# Nanobody variants against 30S ribosomal protein S15

Target, 30S ribosomal protein S15 from Planctomycetia: MTLWKPVRLRWCSQADVLTAFQIVGREIRNKCRRFDGEGLSQADASELAGRIREQRELVRQLIDSRDGRRVRHLLKLNRKLRRRLLELAEKNGLEGTVLRSK

Starting nanobody, numbered sequentially along the chain: QVQLVESGGGSVQPGESLRLSCQASGRPLSLFSMAWYRQAPGKQRELVARIGSAGVTSYGDSAWGRFTISRDNTRNTVYLQMTSLNVEDTAVYYCNGEIVVDIRTDPTEDYWGRGTQVTVSS

Modelled complex:
């Protein structure tokens, strides 16, 4: 069984998309705190980058919303998470290129 | 090396169900954003369902309401539960996985399975 719950985005209300955004954001912040204390590997950085990308995709589902201020705010929060991950990567000697397949 | 292997395809009658599986190897599934695509003869490949690394799902119009994508990171497997199948669902179904490889620009590396045939006929 997976450790997370899937969120259906295609038919979600704006409230459901906002809830999913917040859940994903909380999970990213919790992992960043853990890795700040334990160290960040390239694989963990790639995983977090993927979650940050996924959170941004949630905002795109609000693009036909008439609330452009909300969209800009959510994108700002998402960019802060990416900045946090980049800072952790730098602290751990990782570059922005965090994973390549062989 | 990363490999994605689909299973669970087969021939069924209209109204029946199938569950497709995609087993990832070489890297933990938690790194992947996963999707199922399908391609019928003479048609373009189309997105059926997507599930992100955090578990966020989305569905194409043809799949919504009938198909459910899920992931089990402990088994390194993604599933597509298909119900109420009809003849238009006949296609080769492909598992796709993407891994983010650069934080700054979000480039991904894509991986594809070889596909599994689903045939719905009376």
């Amino acid at each position: 069984m997976t450790l997370w719950k899937p969120v259906r985005l295609r038919w979600c209300s704006q409230a459901d998309v906002l809830t999913a955004f917040q859940i994903v954001g909380r999970e990213i912040r919790n992992k960043c705190r853990r890795f700040d204390g334990e160290g960040l590997s390239q694989a963990d950085a790639s995983e977090l980058a993927g979650r940050i990308r996924e959170q941004r995709e949630l905002v795109r589902q609000l693009i036909d919303s008439r609330d452009g201020r909300r969209v800009r705010h959510l994108l700002k929060l998402n960019r802060k998470l990416r900045r946090r991950l980049l800072e952790l990567a730098e602290k751990n000697g990782l570059e922005g290129t965090v994973l390549r397949s062989k | 090396q990363v490999q994605l292997v689909e299973s669970g395809g087969g021939s069924v009658q209209p109204g029946e169900s199938l569950r497709l599986s995609c087993q990832a190897s070489g890297r933990p599934l938690s790194l992947f954003s996963m999707a199922w695509y399908r391609q019928a003869p003479g048609k373009q490949r189309e997105l059926v369902a997507r599930i992100g690394s955090a578990g966020v799902t989305s569905y194409g119009d043809s799949a919504w309401g009938r198909f459910t994508i899920s992931r089990d990171n402990t088994r390194n497997t993604v599933y597509l539960q298909m119900t109420s199948l009809n003849v238009e669902d006949t296609a080769v179904y492909y598992c796709n996985g993407e891994i983010v490889v650069d934080i700054r620009t979000d480039p991904t590396e894509d991986y594809w399975g070889r596909g599994t045939q689903v045939t719905v006929s009376s």

All structures and binding effects are computed, not measured, and may be mistaken.

## Y59E + V101N

The binder's Tyr59 (CDR2) grazed target Arg8 and Arg10, while Val101 (CDR3) paired backbones with target Val98 and Leu99 and lay against the latter. The variant was predicted to bind far less avidly than the starting reference. It had no reliable pose; a polar side chain beside Leu99 may have contributed.

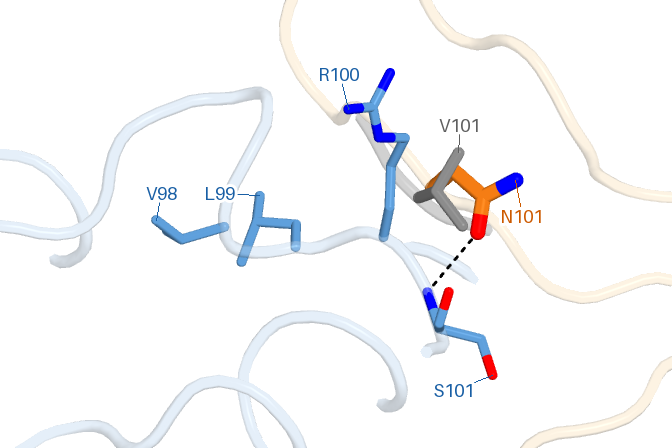
V101N near target Val98 and Leu99, with old side chains gray, new ones orange and target residues blue. Dashes in these pictures mark polar contacts in a single prediction; the description keeps to bonds found in a majority of the models.

## S53T + S58F

In CDR2, Ser53 hydrogen-bonded through its backbone to target Glu54, and Ser58 had no lasting contact. With both replacements, predicted binding rose, making this the reference. The pose shifted: Thr53 kept its bond and met target Gly50, while Phe58 covered target Val7, Leu9 and Gln61. Either could have helped by burying more surface.

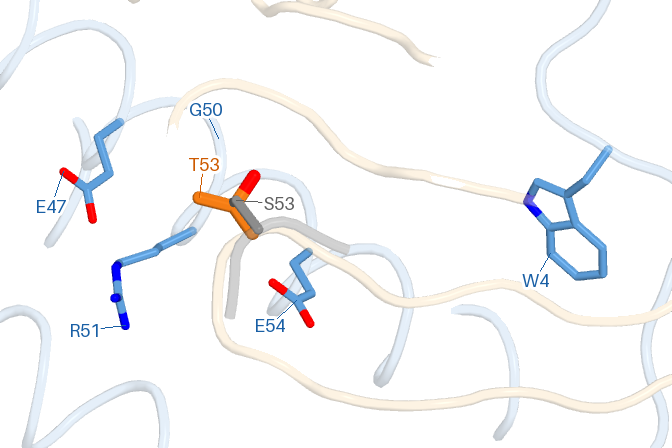
S53T near target Gly50 and Glu54.

## S30Y + D106K

Ser30 (CDR1) brushed target Glu47, and Asp106 (CDR3) formed salt bridges with target Arg56 and Arg82. In silico, this looked like a large downgrade. No dependable pose emerged, plausibly because lysine brought positive charge toward those arginines.

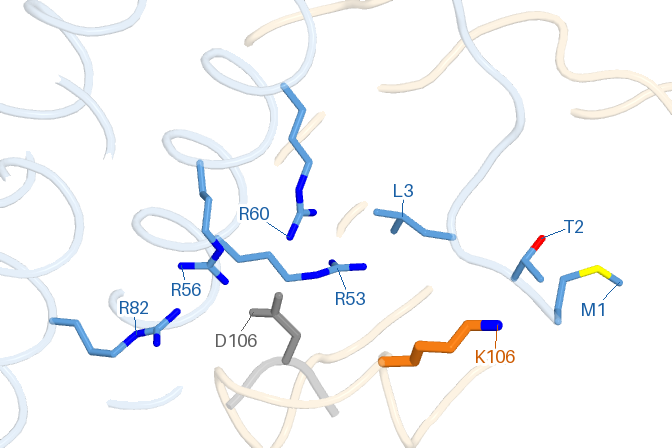
D106K overlaid on the earlier pose, near target Arg56 and Arg82.

## G52S + Y59F

In CDR2, Gly52 skimmed target Glu54, and Tyr59 lightly met target Val7, Arg8 and Trp11. These replacements would probably compromise binding severely. The model could not place the variant reliably, which such faint contacts did not explain.

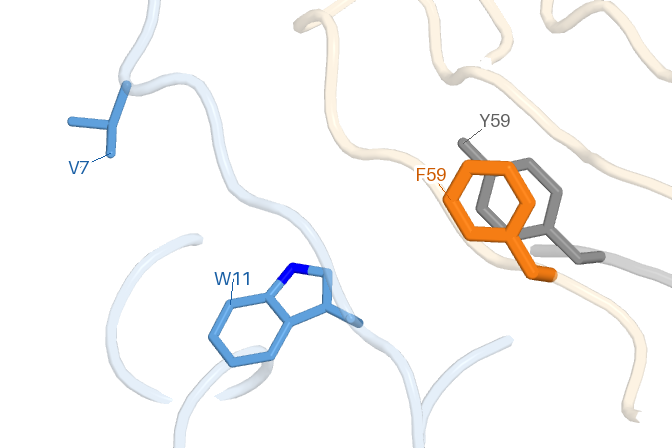
Y59F near target Val7 and Trp11.

## V56I + D110N

Val56 (CDR2) rested against target Glu54 and Leu58, with a backbone bond to the former; Asp110 (CDR3) grazed target Met1. The variant was expected to bind about as well as the reference, which was retained. Ile56 additionally reached target Trp11 and Val24, without evident benefit, and Asn110 had no stable contact.

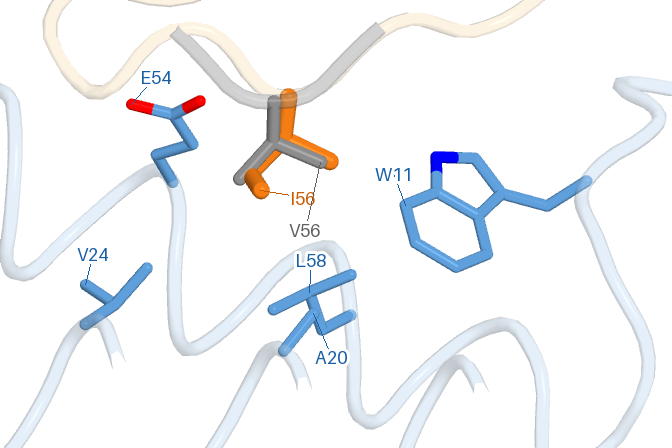
V56I among target Trp11, Val24, Glu54 and Leu58.

## A54T + Y59W

The binder's Ala54 (CDR2) sat against target Val24 and Arg51, its backbone bonded to target Glu54; Tyr59 skimmed target Val7, Arg8 and Trp11. With both replaced, computed binding fell sharply. The pose was uncertain, and either larger side chain might have caused crowding.

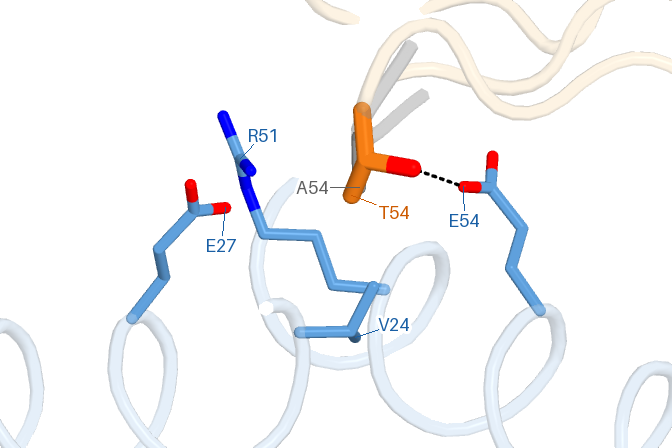
A54T near target Val24, Arg51 and Glu54.

## T53S + A54G

Thr53 lay against target Gly50 and Ala54 against target Val24 and Arg51, both with backbone bonds to target Glu54. Modelling suggested a major downgrade. The smaller residues lost those bonds and kept only faint contacts. Trimming both apparently loosened CDR2 from that helix, despite new backbone bonds from Thr57 to target Val7 and Leu9.

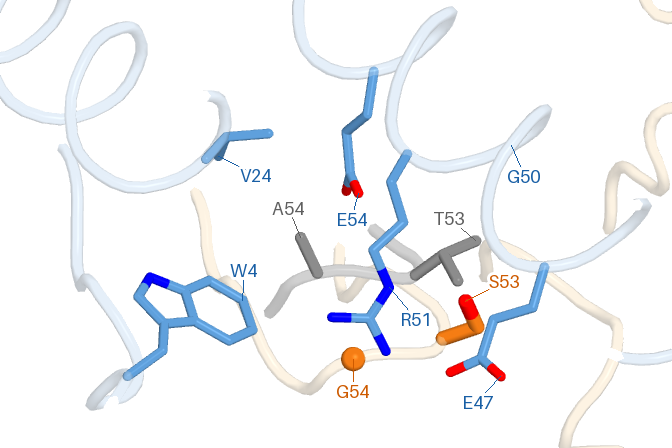
T53S and A54G near target Gly50, Arg51 and Glu54.

## S33A + F58Y

Ser33 (CDR1) brushed target Arg53, and Phe58 covered target Val7, Leu9 and Gln61. These replacements would probably leave binding untouched, so the reference stood. Ala33 made no lasting contact, while Tyr58 retained Leu9 and Gln61, suggesting that either ring fitted.

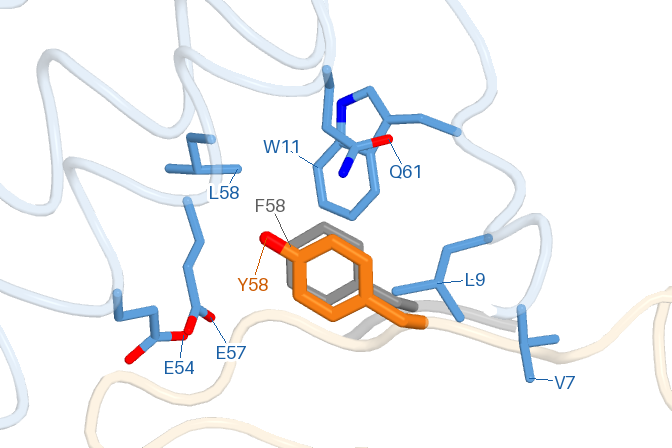
F58Y near target Val7, Leu9 and Gln61.

## L31S + F58V

Leu31 (CDR1) leaned on target Ala43 and Glu47, and Phe58 on target Val7, Leu9 and Gln61. The variant was predicted to bind much like the reference, which stayed. Ser31 only grazed the target and Val58 lost steady contact, so neither large side chain appeared essential.

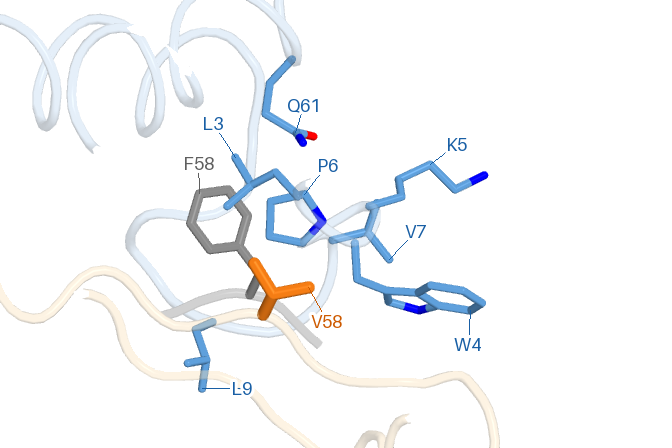
F58V near target Val7, Leu9 and Gln61.

## A54G + T57P

Ala54 contacted target Val24, Arg51 and Glu54, while Thr57 (CDR2) skimmed target Leu9. With this pair in place, predicted binding rose, giving a new reference. Gly54 kept the backbone bond to target Glu54, although Thr53 lost its own, and Pro57 settled against target Trp11. Since A54G had fared badly alongside T53S, its effect seemed to depend on its neighbors; proline may have steadied the loop.

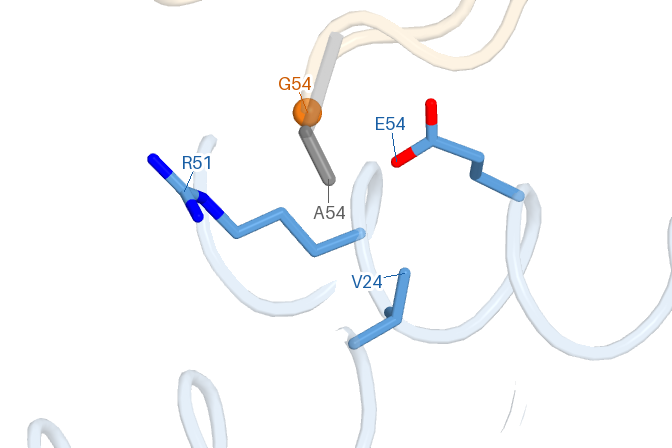
A54G near target Val24, Arg51 and Glu54.

## R27Y + I99L

Arg27 (CDR1) hydrogen-bonded to the backbone of target Arg100, and Ile99 (CDR3) brushed target Ser46 and Leu99. Computationally, this looked like a steep downgrade. No credible pose remained, perhaps because tyrosine could not reproduce arginine's bond.

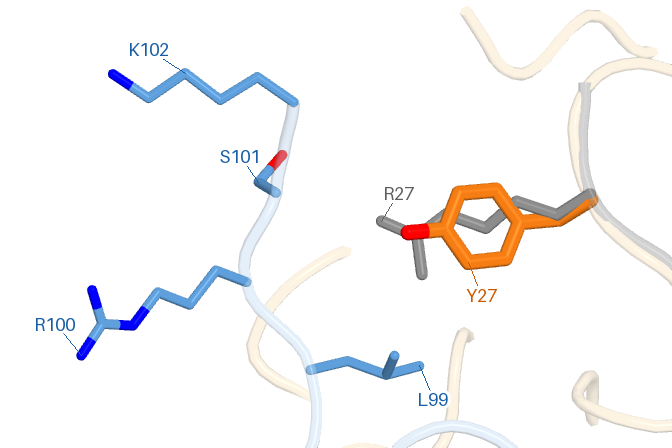
R27Y overlaid on the earlier pose, near target Leu99 and Arg100.

## G54F + F58L

Gly54 bonded through its backbone to target Glu54, while Phe58 spanned target Val7, Leu9, Glu57, Leu58 and Gln61. These replacements would probably weaken binding greatly. Phe54 met target Val24 and Glu54 without that bond, Leu58 reached only target Leu9 and Trp11, and Thr53 lost its packing. Since valine had been tolerated at binder position 58, bulk at 54 was the likelier cause.

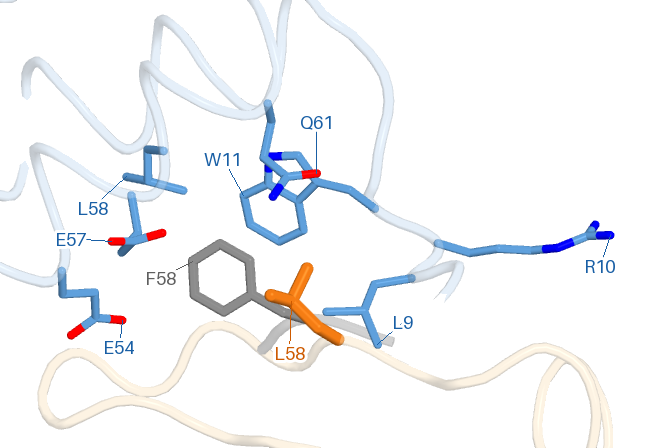
F58L near target Leu9 and Trp11.

## G54Y + D106P

Gly54 had its backbone bond to target Glu54, and Asp106 a salt bridge to target Arg56. The variant was expected to bind far less avidly than the reference. It found no trustworthy pose; crowding at 54 and the missing negative charge were both plausible causes.

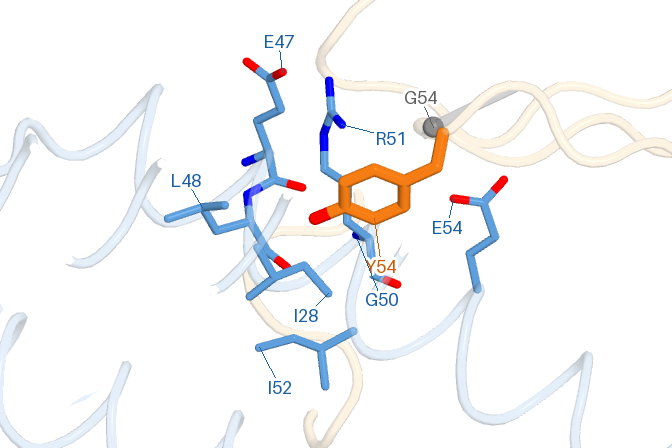
G54Y overlaid on the earlier pose, near target Arg51 and Glu54.

## R27L + G52D

Arg27 bonded to the backbone of target Arg100, and Gly52 grazed target Glu54. With both replaced, modelled binding dropped steeply, and the pose was unreliable. Leucine could not make that bond, and aspartate may have repelled the target's glutamate.

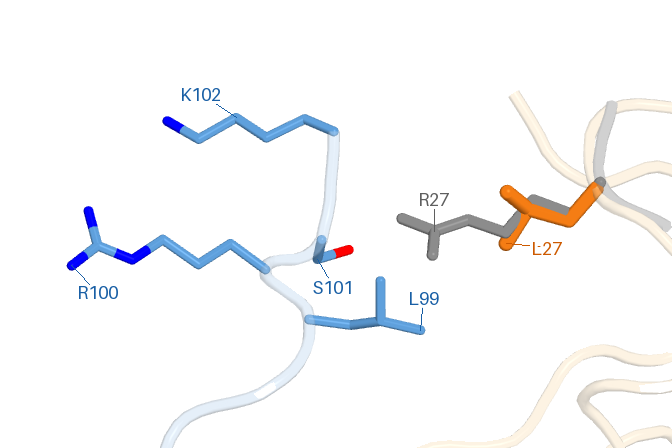
R27L overlaid on the earlier pose, near target Leu99 and Arg100.

## T105R + P107I

Neither Thr105 nor Pro107, both in CDR3, touched the target consistently. In silico, this looked like an upgrade, and it became the reference. Arg105 merely brushed target Arg82 and Ile107 had no steady contact, but Asp106 gained packing and a salt bridge with target Arg53. The benefit was probably indirect, through reshaping of the loop.

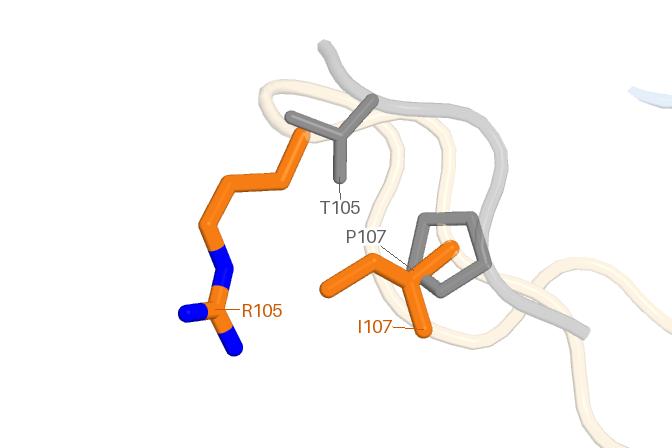
T105R and P107I, with no target residue close enough to draw.

## G52K + G55W

Gly52 skimmed target Glu54, to which Gly55 (CDR2) made a backbone bond. These replacements would probably impair binding badly. Lys52 lay against that glutamate and Trp55 spread over target Ala20, Val24 and Leu58, but Gly54 and Gly55 lost their bonds and Thr53 some packing. The added bulk seemingly displaced the loop.

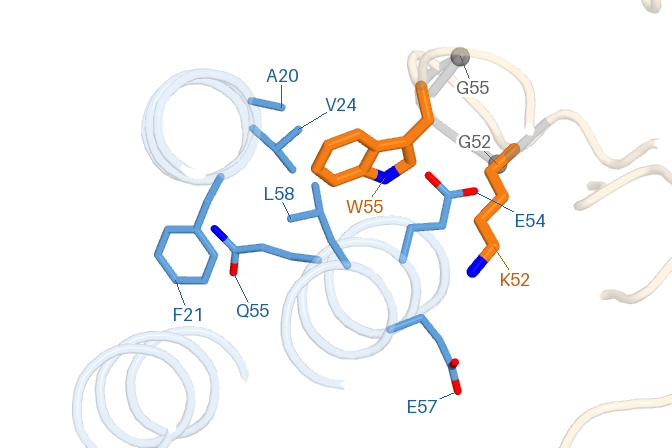
G52K and G55W near target Ala20, Val24, Glu54 and Leu58.

## G52Y + R104E

Gly52 lightly met target Glu54, and Arg104 (CDR3) bonded through its backbone to target Arg82. The variant was predicted to bind much less avidly than the reference. Tyr52 reached target Arg53, Glu54 and Glu57, but Thr53 and Val56 lost packing, again suggesting crowding. Glu104 touched target Leu86 and lacked the Arg82 bond.

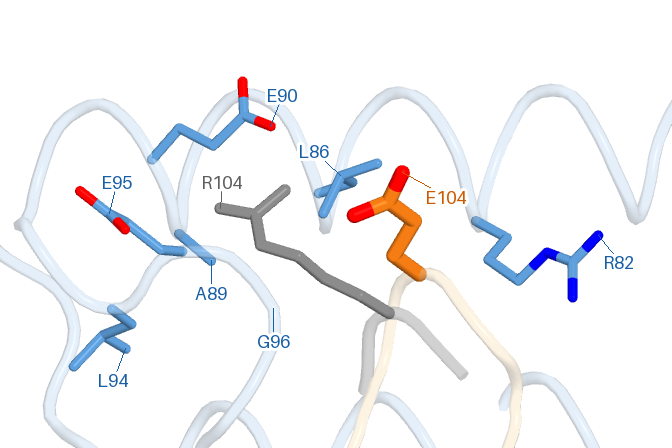
R104E near target Arg82 and Leu86.

## I99V + E109V

In CDR3, Ile99 grazed target Leu99 and Glu109 grazed target Ser101. With these replacements, predicted binding stayed level, and the reference was kept. Val99 remained peripheral and Val109 rested against Ser101, suggesting tolerant positions.

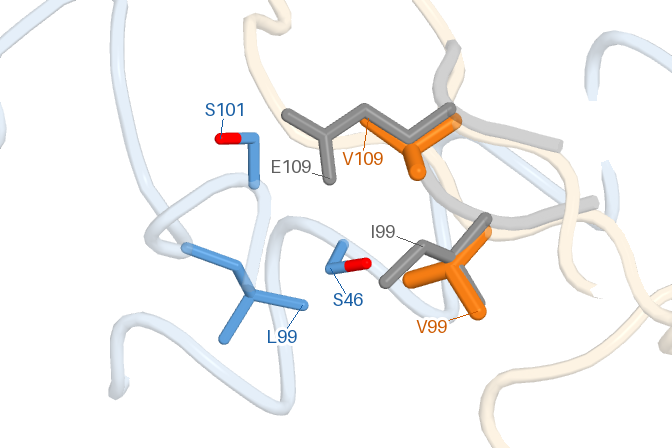
I99V and E109V near target Ser46, Leu99 and Ser101.

## The resulting design

The best design carried S53T + A54G + T57P + S58F + T105R + P107I. It had a confidently modelled interface and was predicted to bind far better than the start.

Final sequence: QVQLVESGGGSVQPGESLRLSCQASGRPLSLFSMAWYRQAPGKQRELVARIGTGGVPFYGDSAWGRFTISRDNTRNTVYLQMTSLNVEDTAVYYCNGEIVVDIRRDITEDYWGRGTQVTVSS

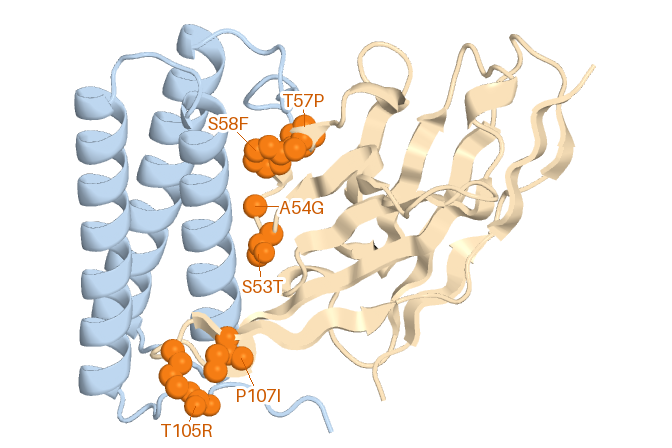
The final complex, with the target pale blue, the binder pale orange and changed side chains as orange spheres.

## What the predictions favor

The predictions favored a compact CDR2 whose backbone at 54–56 bonded to target Glu54. That meant glycine at binder positions 52 and 55, glycine or alanine at 54, threonine at 53, and valine or isoleucine at 56 against target Leu58. Proline suited 57, and Phe58 covered the patch around target Leu9, though it seemed dispensable.

In CDR3, they favored hydrophobic residues at 100, 101 and 103 against target Ala49, Leu99 and Leu86, respectively, with backbone bonds to target Ser46, Val98 and Gly96. Asp106 complemented target Arg53 and Arg56, with Arg105 and Ile107 possibly positioning it, and framework Asp61 paired with target Arg10.

The changes to avoid were added bulk at binder positions 52, 54 and 55, and replacement of Arg27, Tyr59, Val101, Arg104 or Asp106. Each accompanied a large predicted loss, though always alongside another replacement, so individual blame remained uncertain.